# Editing a nanobody against a DUF370 domain protein

The target is a DUF370 domain-containing protein from a Thermotogota bacterium.

Target sequence: MDNLIRLTSGCFLVSDRIKAIFDVGSGIVKPLKKAAQESNLVIDLSFGKKTKSVVLMDSGHVILLPIPKSRIMKKMQGGMENER

Starting nanobody, numbered sequentially along the chain: QVQLQESGGGLVQAGGSLRLSCAASGTIFSNNIAGWYRQAPGKERELVAGISSNGRTNYADSVKGRFTISRDNAKNTVYLQMNSLKPEDTAVYYCAVIDAELLRIGLIVMYWGQGTQVTVSS

The predicted pose of the binder on its target:
């Protein structure tokens, strides 16, 4: 079953397309983000807020988010999400 | 960024027709999925019609055969032709666009217009 993870009003992740999720302080984030930047694969969805997590998509894109990994994981484990 | 402007709403008698337009401005990706949604007072917003970048369409059962969605990619414009209008079609109609490039990688980003009122009198 496809699960949508609501990031904000009108912005969702398709959970089956997520390869990995990291808190921004994880040691892998800096080299991962650098590699993605060199290939123009960074998508910044922090909108000027503090980045709290980094999501690796199965396409190789790296998404910067203002919500922590724990909240993303909770939404994935909880199943269906509202479009709010 | 991306701005959507609806037009063509108004007051019309039952059985009449209206054509809604949605012009996209600002930065927009050439590959997008567009649609029309509507919201009557006290009801949830519902999909009315959608159209993919290559022209595939889908419709809510309540409007099939009466409404036609189309697009003009050169003008970045989406249309909704509404025929045989009924009082239950009364709602605020919203244009929406989904970025197809982001969708392809698993990220749904919807842009919304401000809406246009359609009122169908009996």
């Amino acid at each position: 079953m496809d699960n949508l993870i609501r990031l904000t009003s009108g912005c969702f992740l398709v959970s089956d397309r997520i390869k990995a999720i990291f808190d921004v302080g994880s040691g892998i984030v800096k080299p991962l983000k650098k590699a993605a930047q060199e290939s123009n694969l960074v998508i910044d969805l922090s909108f000027g807020k503090k980045t709290k997590s980094v999501v690796l998509m199965d396409s190789g894109h790296v998404i910067l988010l203002p919500i922590p990994k724990s909240r993303i994981m909770k939404k994935m484990q909880g199943g269906m999400e509202n479009e709010r | 960024q991306v701005q959507l402007q609806e037009s063509g709403g108004g007051l019309v008698q039952a059985g009449g027709s209206l054509r809604l337009s949605c012009a996209a401005s600002g930065t927009i990706f050439s590959n997008n999925i567009a649609g029309w949604y509507r919201q009557a007072p006290g009801k949830e917003r519902e999909l009315v019609a959608g159209i993919s970048s290559n022209g595939r369409t889908n419709y809510a059962d309540s409007v099939k055969g009466r409404f036609t969605i189309s697009r003009d990619n050169a003008k970045n414009t989406v249309y909704l032709q509404m025929n045989s209008l009924k009082p239950e079609d009364t709602a605020v109609y919203y244009c929406a666009v989904i970025d197809a490039e982001l969708l392809r990688i698993g990220l749904i980003v919807m842009y919304w217009g401000q809406g246009t009122q359609v009122t169908v009198s009996s």

All structures and binding outcomes here are computed predictions, with no experiment behind them.

## 1. L107E

Leu107, in the binder's CDR3 loop, rests against the target's Leu13, Ile43, Leu45 and Ile63. What happens when L107E puts a glutamate there?

Result: Predicted binding is far weaker, and the starting nanobody remains the parent sequence. The variant has no reliable docked position. These target side chains form a hydrophobic patch, so the likely cost is burying a negative charge with nothing to balance it.

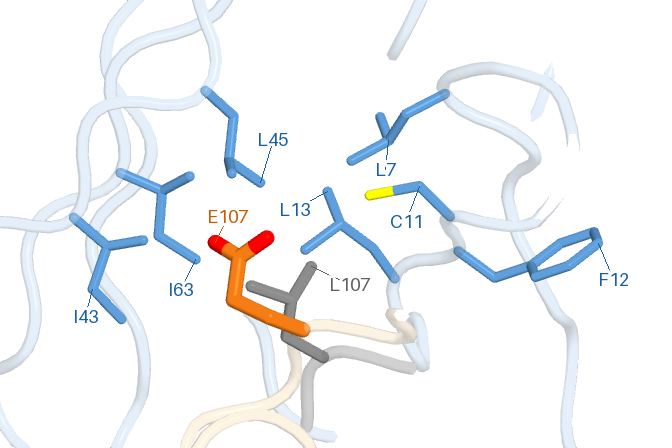
L107E laid onto the parent's pose near target Leu13, Ile43, Leu45 and Ile63, with the old side chain gray, the new one orange and target residues blue. Throughout, dashed lines are the polar contacts of just the one model drawn; only those that persist from model to model count as bonds in the text.

## 2. L107M

L107M replaces the same leucine with methionine, which is also hydrophobic but unbranched. How does it fare on that patch?

Result: The design ranks lower, though by less than the glutamate variant, and is dropped. Its placement on the target is again uncertain. Hydrophobicity alone seems insufficient, and leucine's compact, branched shape probably matters too.

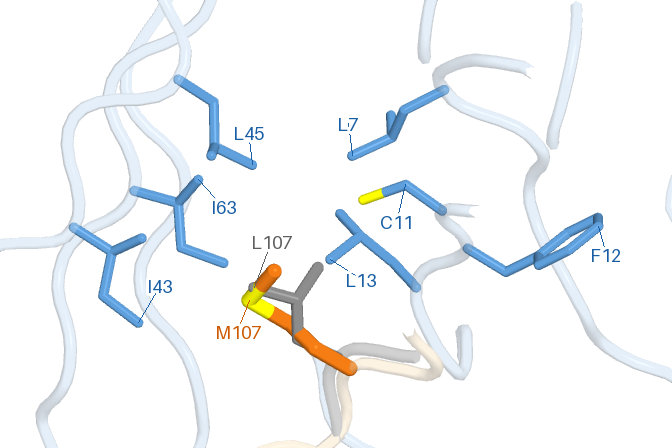
L107M beside target Leu13, Ile43, Leu45 and Ile63.

## 3. L102H

Earlier in CDR3, Leu102 leans on the target's Ile43. What does the polar ring introduced by L102H do?

Result: The edit is expected to hurt, so leucine stays. His102 still touches Ile43, and no lost contact explains the decline. A polar ring may simply be a poorer partner for isoleucine's hydrocarbon side chain.

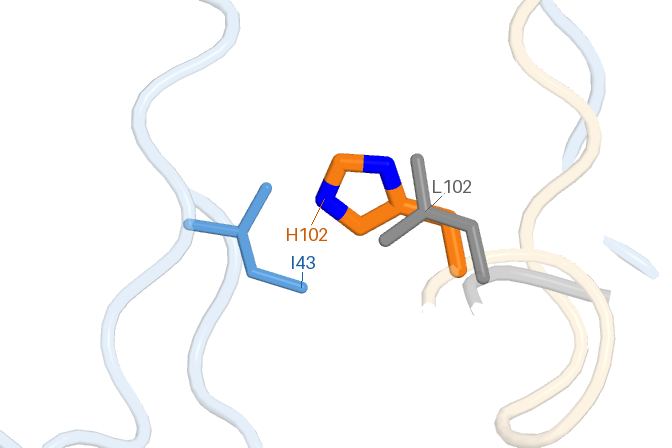
L102H next to target Ile43.

## 4. M110H

The binder's Met110 lies against target Gly10, and their backbones share a hydrogen bond. Does M110H change the picture?

Result: Predicted binding is about the same, and the parent sequence is retained. His110 keeps both the packing and the hydrogen bond. This position probably contributes mainly through its backbone, leaving some freedom in the side chain.

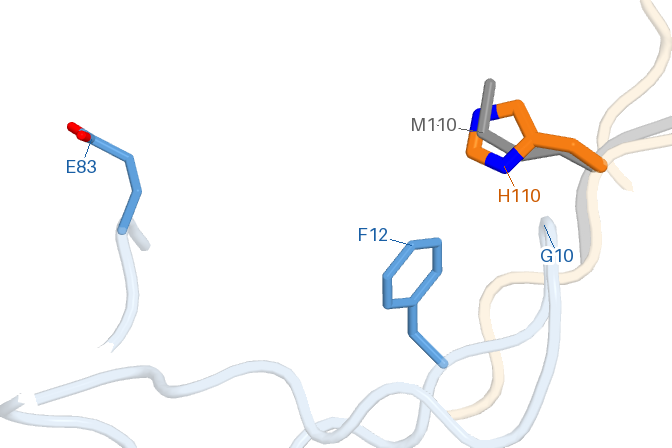
M110H with target Gly10, Phe12 and Glu83.

## 5. R104Y

Arg104 in CDR3 makes a backbone hydrogen bond to Arg17, in a helix of the target. How does the complex respond to the tyrosine of R104Y?

Result: The design ranks much lower and is discarded. No dependable binding geometry emerges. The contacts do not explain this, since tyrosine has the same backbone groups. Arginine may help maintain the shape of the loop.

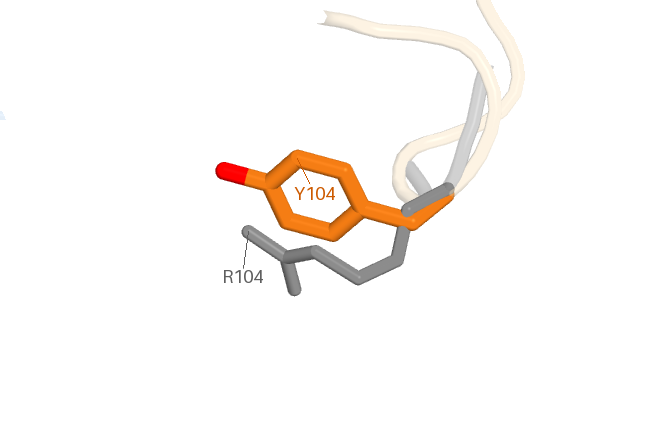
R104Y, with no target residue near enough to be drawn.

## 6. L103R

The binder's Leu103 only grazes target Arg17. What follows when L103R trades it for a positively charged side chain?

Result: Predicted binding is stronger, and this design becomes the parent sequence. Arg103 also just grazes Arg17, while Leu107 loses its contact with target Leu13, so the contacts offer no clear reason for the gain. A largely exposed position may suit a water-loving residue better than leucine.

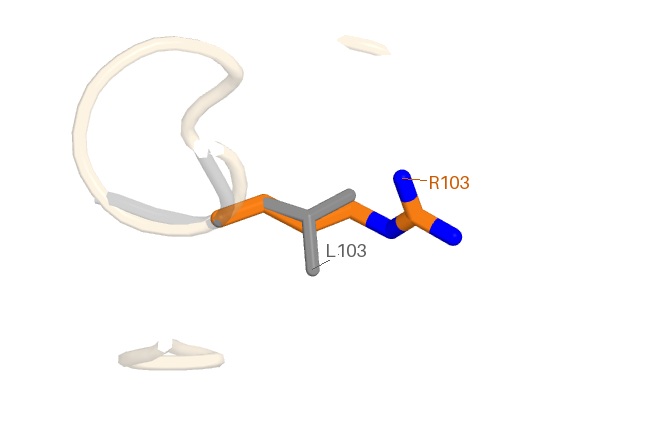
L103R, with no target residue within drawing range.

## 7. I108M

In the new parent sequence, Ile108 touches the target's Leu4, Phe12 and Val14, and its backbone hydrogen-bonds to that of Phe12. What is the effect of I108M?

Result: The edit is predicted to destabilize the complex and is not kept. Met108 preserves the hydrogen bond and the Phe12 packing but loses Leu4 and Val14. Isoleucine, which branches close to the backbone and favors strand conformations, probably covers this hydrophobic surface better.

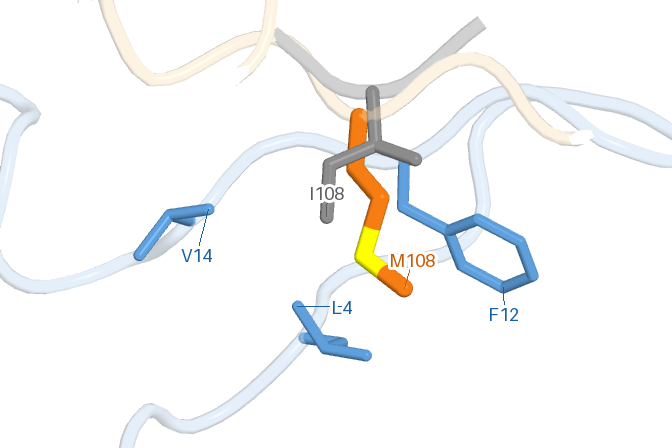
I108M facing target Leu4, Phe12 and Val14.

## 8. I105S

The binder's Ile105 sits against target Ser59 and His61. Both are polar, so how does the small, polar serine of I105S compare?

Result: This design ranks lower, and isoleucine stays. Ser105 still touches His61 but no longer reaches Ser59. Polar residues also offer surface to pack against, and serine is probably too short to make full use of it.

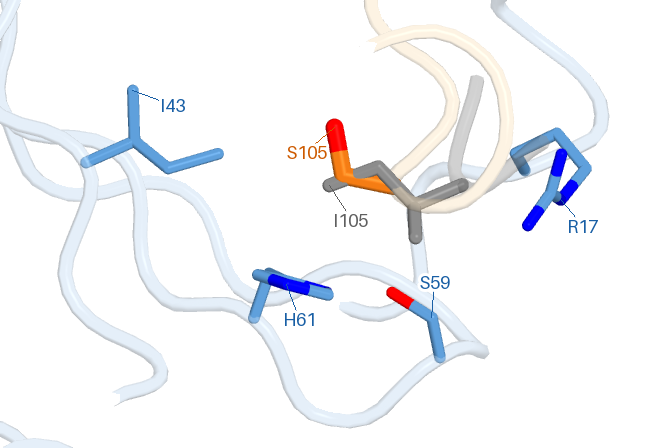
I105S among target Arg17, Ile43, Ser59 and His61.

## 9. R104M/G106K

This design changes the binder's Arg104, with its backbone bond to target Arg17, and Gly106, whose backbone bonds to that of target Val14. What do methionine and lysine do in their places?

Result: Predicted binding is much weaker, and neither edit is carried forward. The nanobody cannot be placed with confidence. Losing the arginine, adding a side chain at the glycine, or both could be responsible.

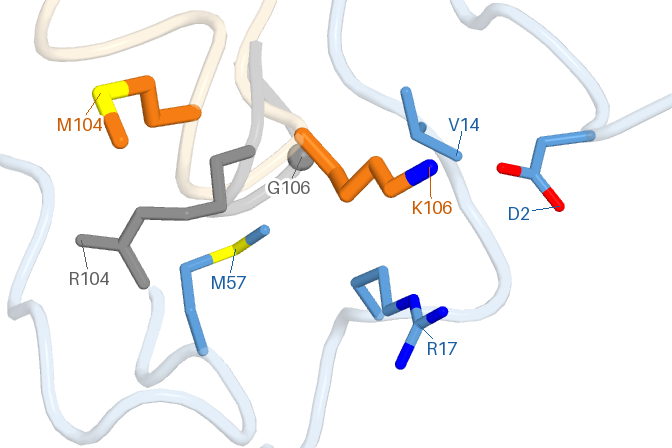
R104M/G106K near target Asp2, Val14, Arg17 and Met57.

## 10. G106F

G106F changes only the glycine that hydrogen-bonds to target Val14. What happens with an aromatic ring at this position?

Result: The edit is expected to hurt badly, so the parent sequence stands. The model finds no convincing arrangement of the complex. Glycine probably allows a close approach to the target strand, or a backbone bend, that a bulky residue cannot match.

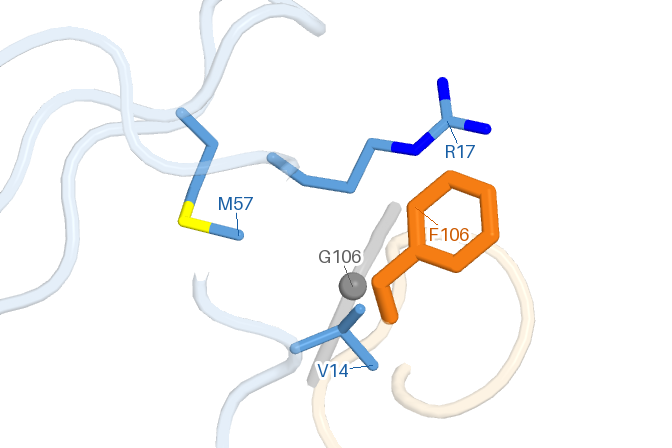
G106F alongside target Val14, Arg17 and Met57.

## 11. S52T

Ser52 lies in the binder's CDR2 and has no lasting contact with the target. Does the methyl group added by S52T make a difference?

Result: The design ranks higher and becomes the parent sequence, now carrying S52T/L103R. Thr52 makes no lasting target contact either. In CDR3, however, Leu107 regains target Leu13 and Ile108 loses target Val14. The benefit is presumably indirect, perhaps a small shift in how CDR3 is supported.

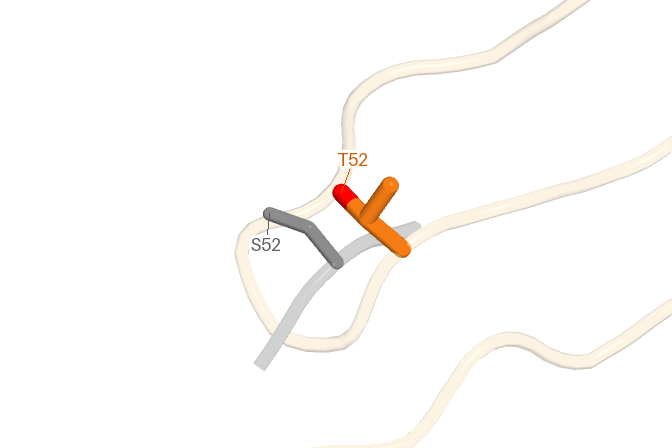
S52T, with no target residue close enough to show.

## 12. I108P

Ile108 now packs against target Leu4 and Phe12 and still has its backbone bond to Phe12. How does the proline of I108P fare?

Result: The edit is predicted to destabilize the complex severely and is rejected. No trustworthy pose remains. Proline has no backbone NH to donate and restricts the chain's angles, so it likely disrupts pairing with the target strand. That would explain why it costs more than methionine, which keeps the bond.

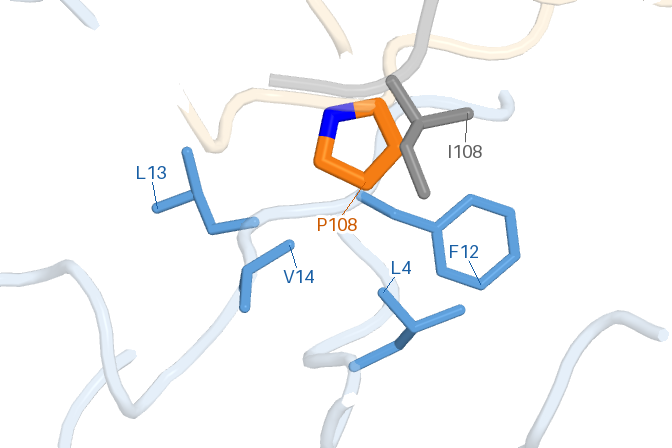
I108P by target Leu4, Phe12, Leu13 and Val14.

## 13. I105F/G106M

The binder's Ile105 contacts target Ser59 and His61, while Gly106 bonds to the backbone of target Val14. What comes of enlarging both with I105F/G106M?

Result: The design ranks far lower, and both edits are dropped. Its binding mode is unresolved. The earlier G106F outcome makes the loss of glycine a plausible cause, so this says little about phenylalanine at 105 by itself.

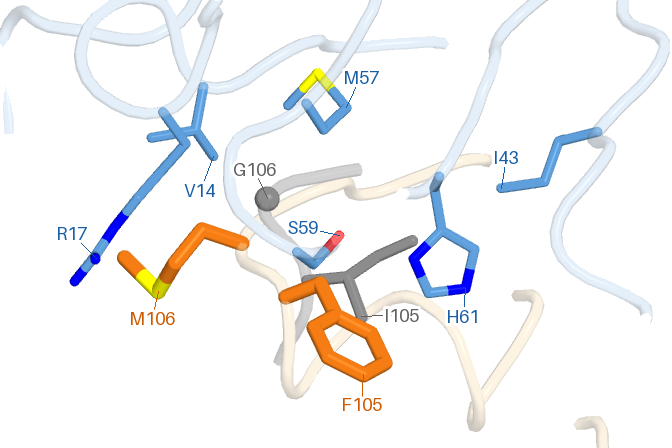
I105F/G106M near target Val14, Arg17, Ile43, Met57, Ser59 and His61.

## 14. N54G/V109I

Asn54 in CDR2 has no persistent target contact, and Val109 in CDR3 packs against target Cys11. How does N54G/V109I, shrinking one and lengthening the other, compare?

Result: The pair is expected to help, and both edits join S52T/L103R in the parent sequence. Gly54 makes no persistent contact, while Ile109 lightly brushes the target's Gly10, Cys11 and Leu45. Isoleucine's longer reach or a more relaxed CDR2 turn could contribute, but neither edit is tested alone.

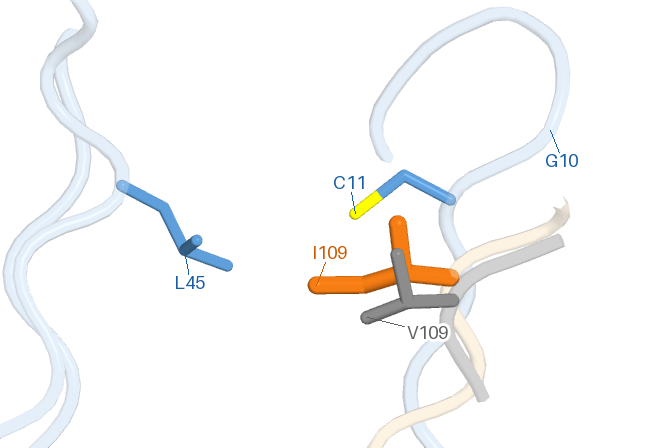
The V109I edit with target Gly10, Cys11 and Leu45.

## 15. G106F

In the updated parent sequence, Gly106 still hydrogen-bonds to target Val14. How does G106F behave in this background?

Result: Predicted binding is again far weaker, and glycine stays. As before, there is no credible docked structure. The repeat suggests a local constraint of space or backbone shape that the intervening edits do not relieve.

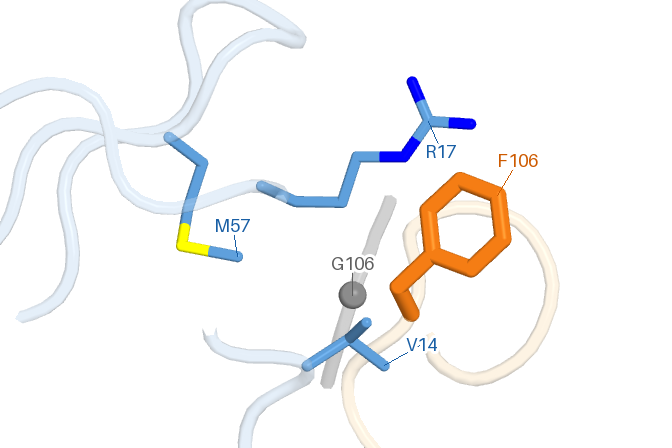
G106F in the updated binder, near target Val14, Arg17 and Met57.

## 16. I105M/I109L

The binder's Ile105 rests on target Ser59 and His61, and Ile109 skims target Gly10, Cys11 and Leu45. What does I105M/I109L do, with both side chains remaining hydrophobic?

Result: The design ranks much lower and is set aside. Met105 touches Ile43, Met57 and His61 but not Ser59, and Leu109 packs against Cys11. Meanwhile the binder's Leu107 loses target Ile63. The new packing may pull CDR3 out of its preferred fit, though the two edits cannot be judged separately.

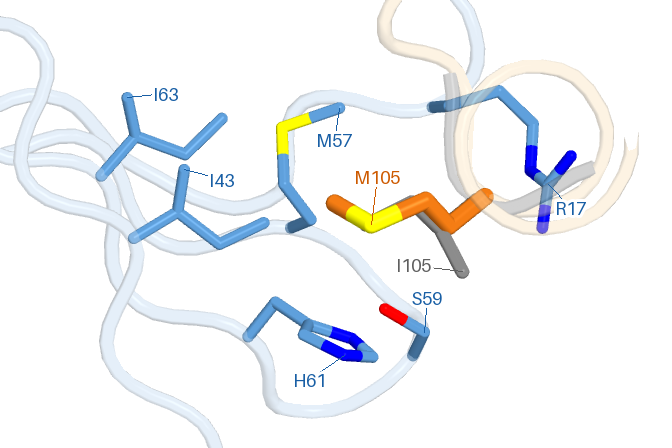
The I105M edit among target Ile43, Met57, Ser59, His61 and Ile63.

## 17. L102R

The binder's Leu102 now makes only glancing contact with target Ile43. What happens when L102R places an arginine there?

Result: The edit is expected to hurt greatly, so the parent sequence is unchanged. Arg102 does pack against Ile43, which shows that closer contact need not mean a better design. As with histidine, the likely trouble is a polar group beside a hydrophobic surface, here with a full charge.

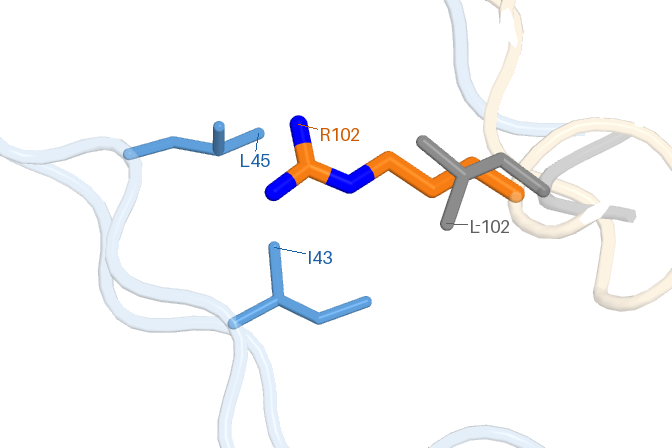
L102R beside target Ile43 and Leu45.

## What this target wants from a binder

The best design carries S52T/N54G/L103R/V109I. It ranks far above the starting nanobody, and its interface is predicted with confidence.

Final sequence: QVQLQESGGGLVQAGGSLRLSCAASGTIFSNNIAGWYRQAPGKERELVAGITSGGRTNYADSVKGRFTISRDNAKNTVYLQMNSLKPEDTAVYYCAVIDAELRRIGLIIMYWGQGTQVTVSS

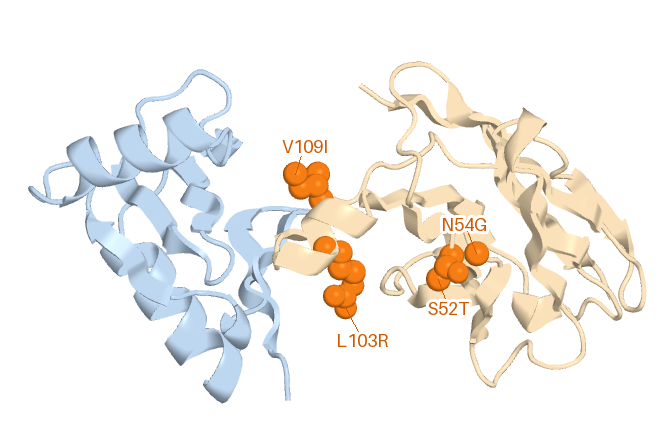
The final complex, with the target pale blue, the binder pale orange and side chains that differ from the start as orange spheres.

The predictions favor a CDR3 that runs along the target's exposed strand. The binder's Gly106, Ile108 and Met110 make backbone hydrogen bonds with target Val14, Phe12 and Gly10, respectively, and Arg104 adds a backbone bond to target Arg17. Glycine is preferred at 106 and arginine at 104, while 110 tolerates histidine.

Around that pairing, branched hydrophobic side chains are favored: Leu107 on the target's Leu13, Ile43, Leu45 and Ile63, Ile108 on Leu4 and Phe12, and Ile105 on Ser59 and His61. The models disfavor polar or charged residues at binder positions 102 and 107, serine at 105, bulk at 106, proline at 108, and even methionine at 107 or 108.

The predicted gains all come from the margins of the interface or beyond it: Arg103, Thr52, and Gly54 together with Ile109. For this target, the predictions favor preserving the CDR3 core and tuning the positions around it.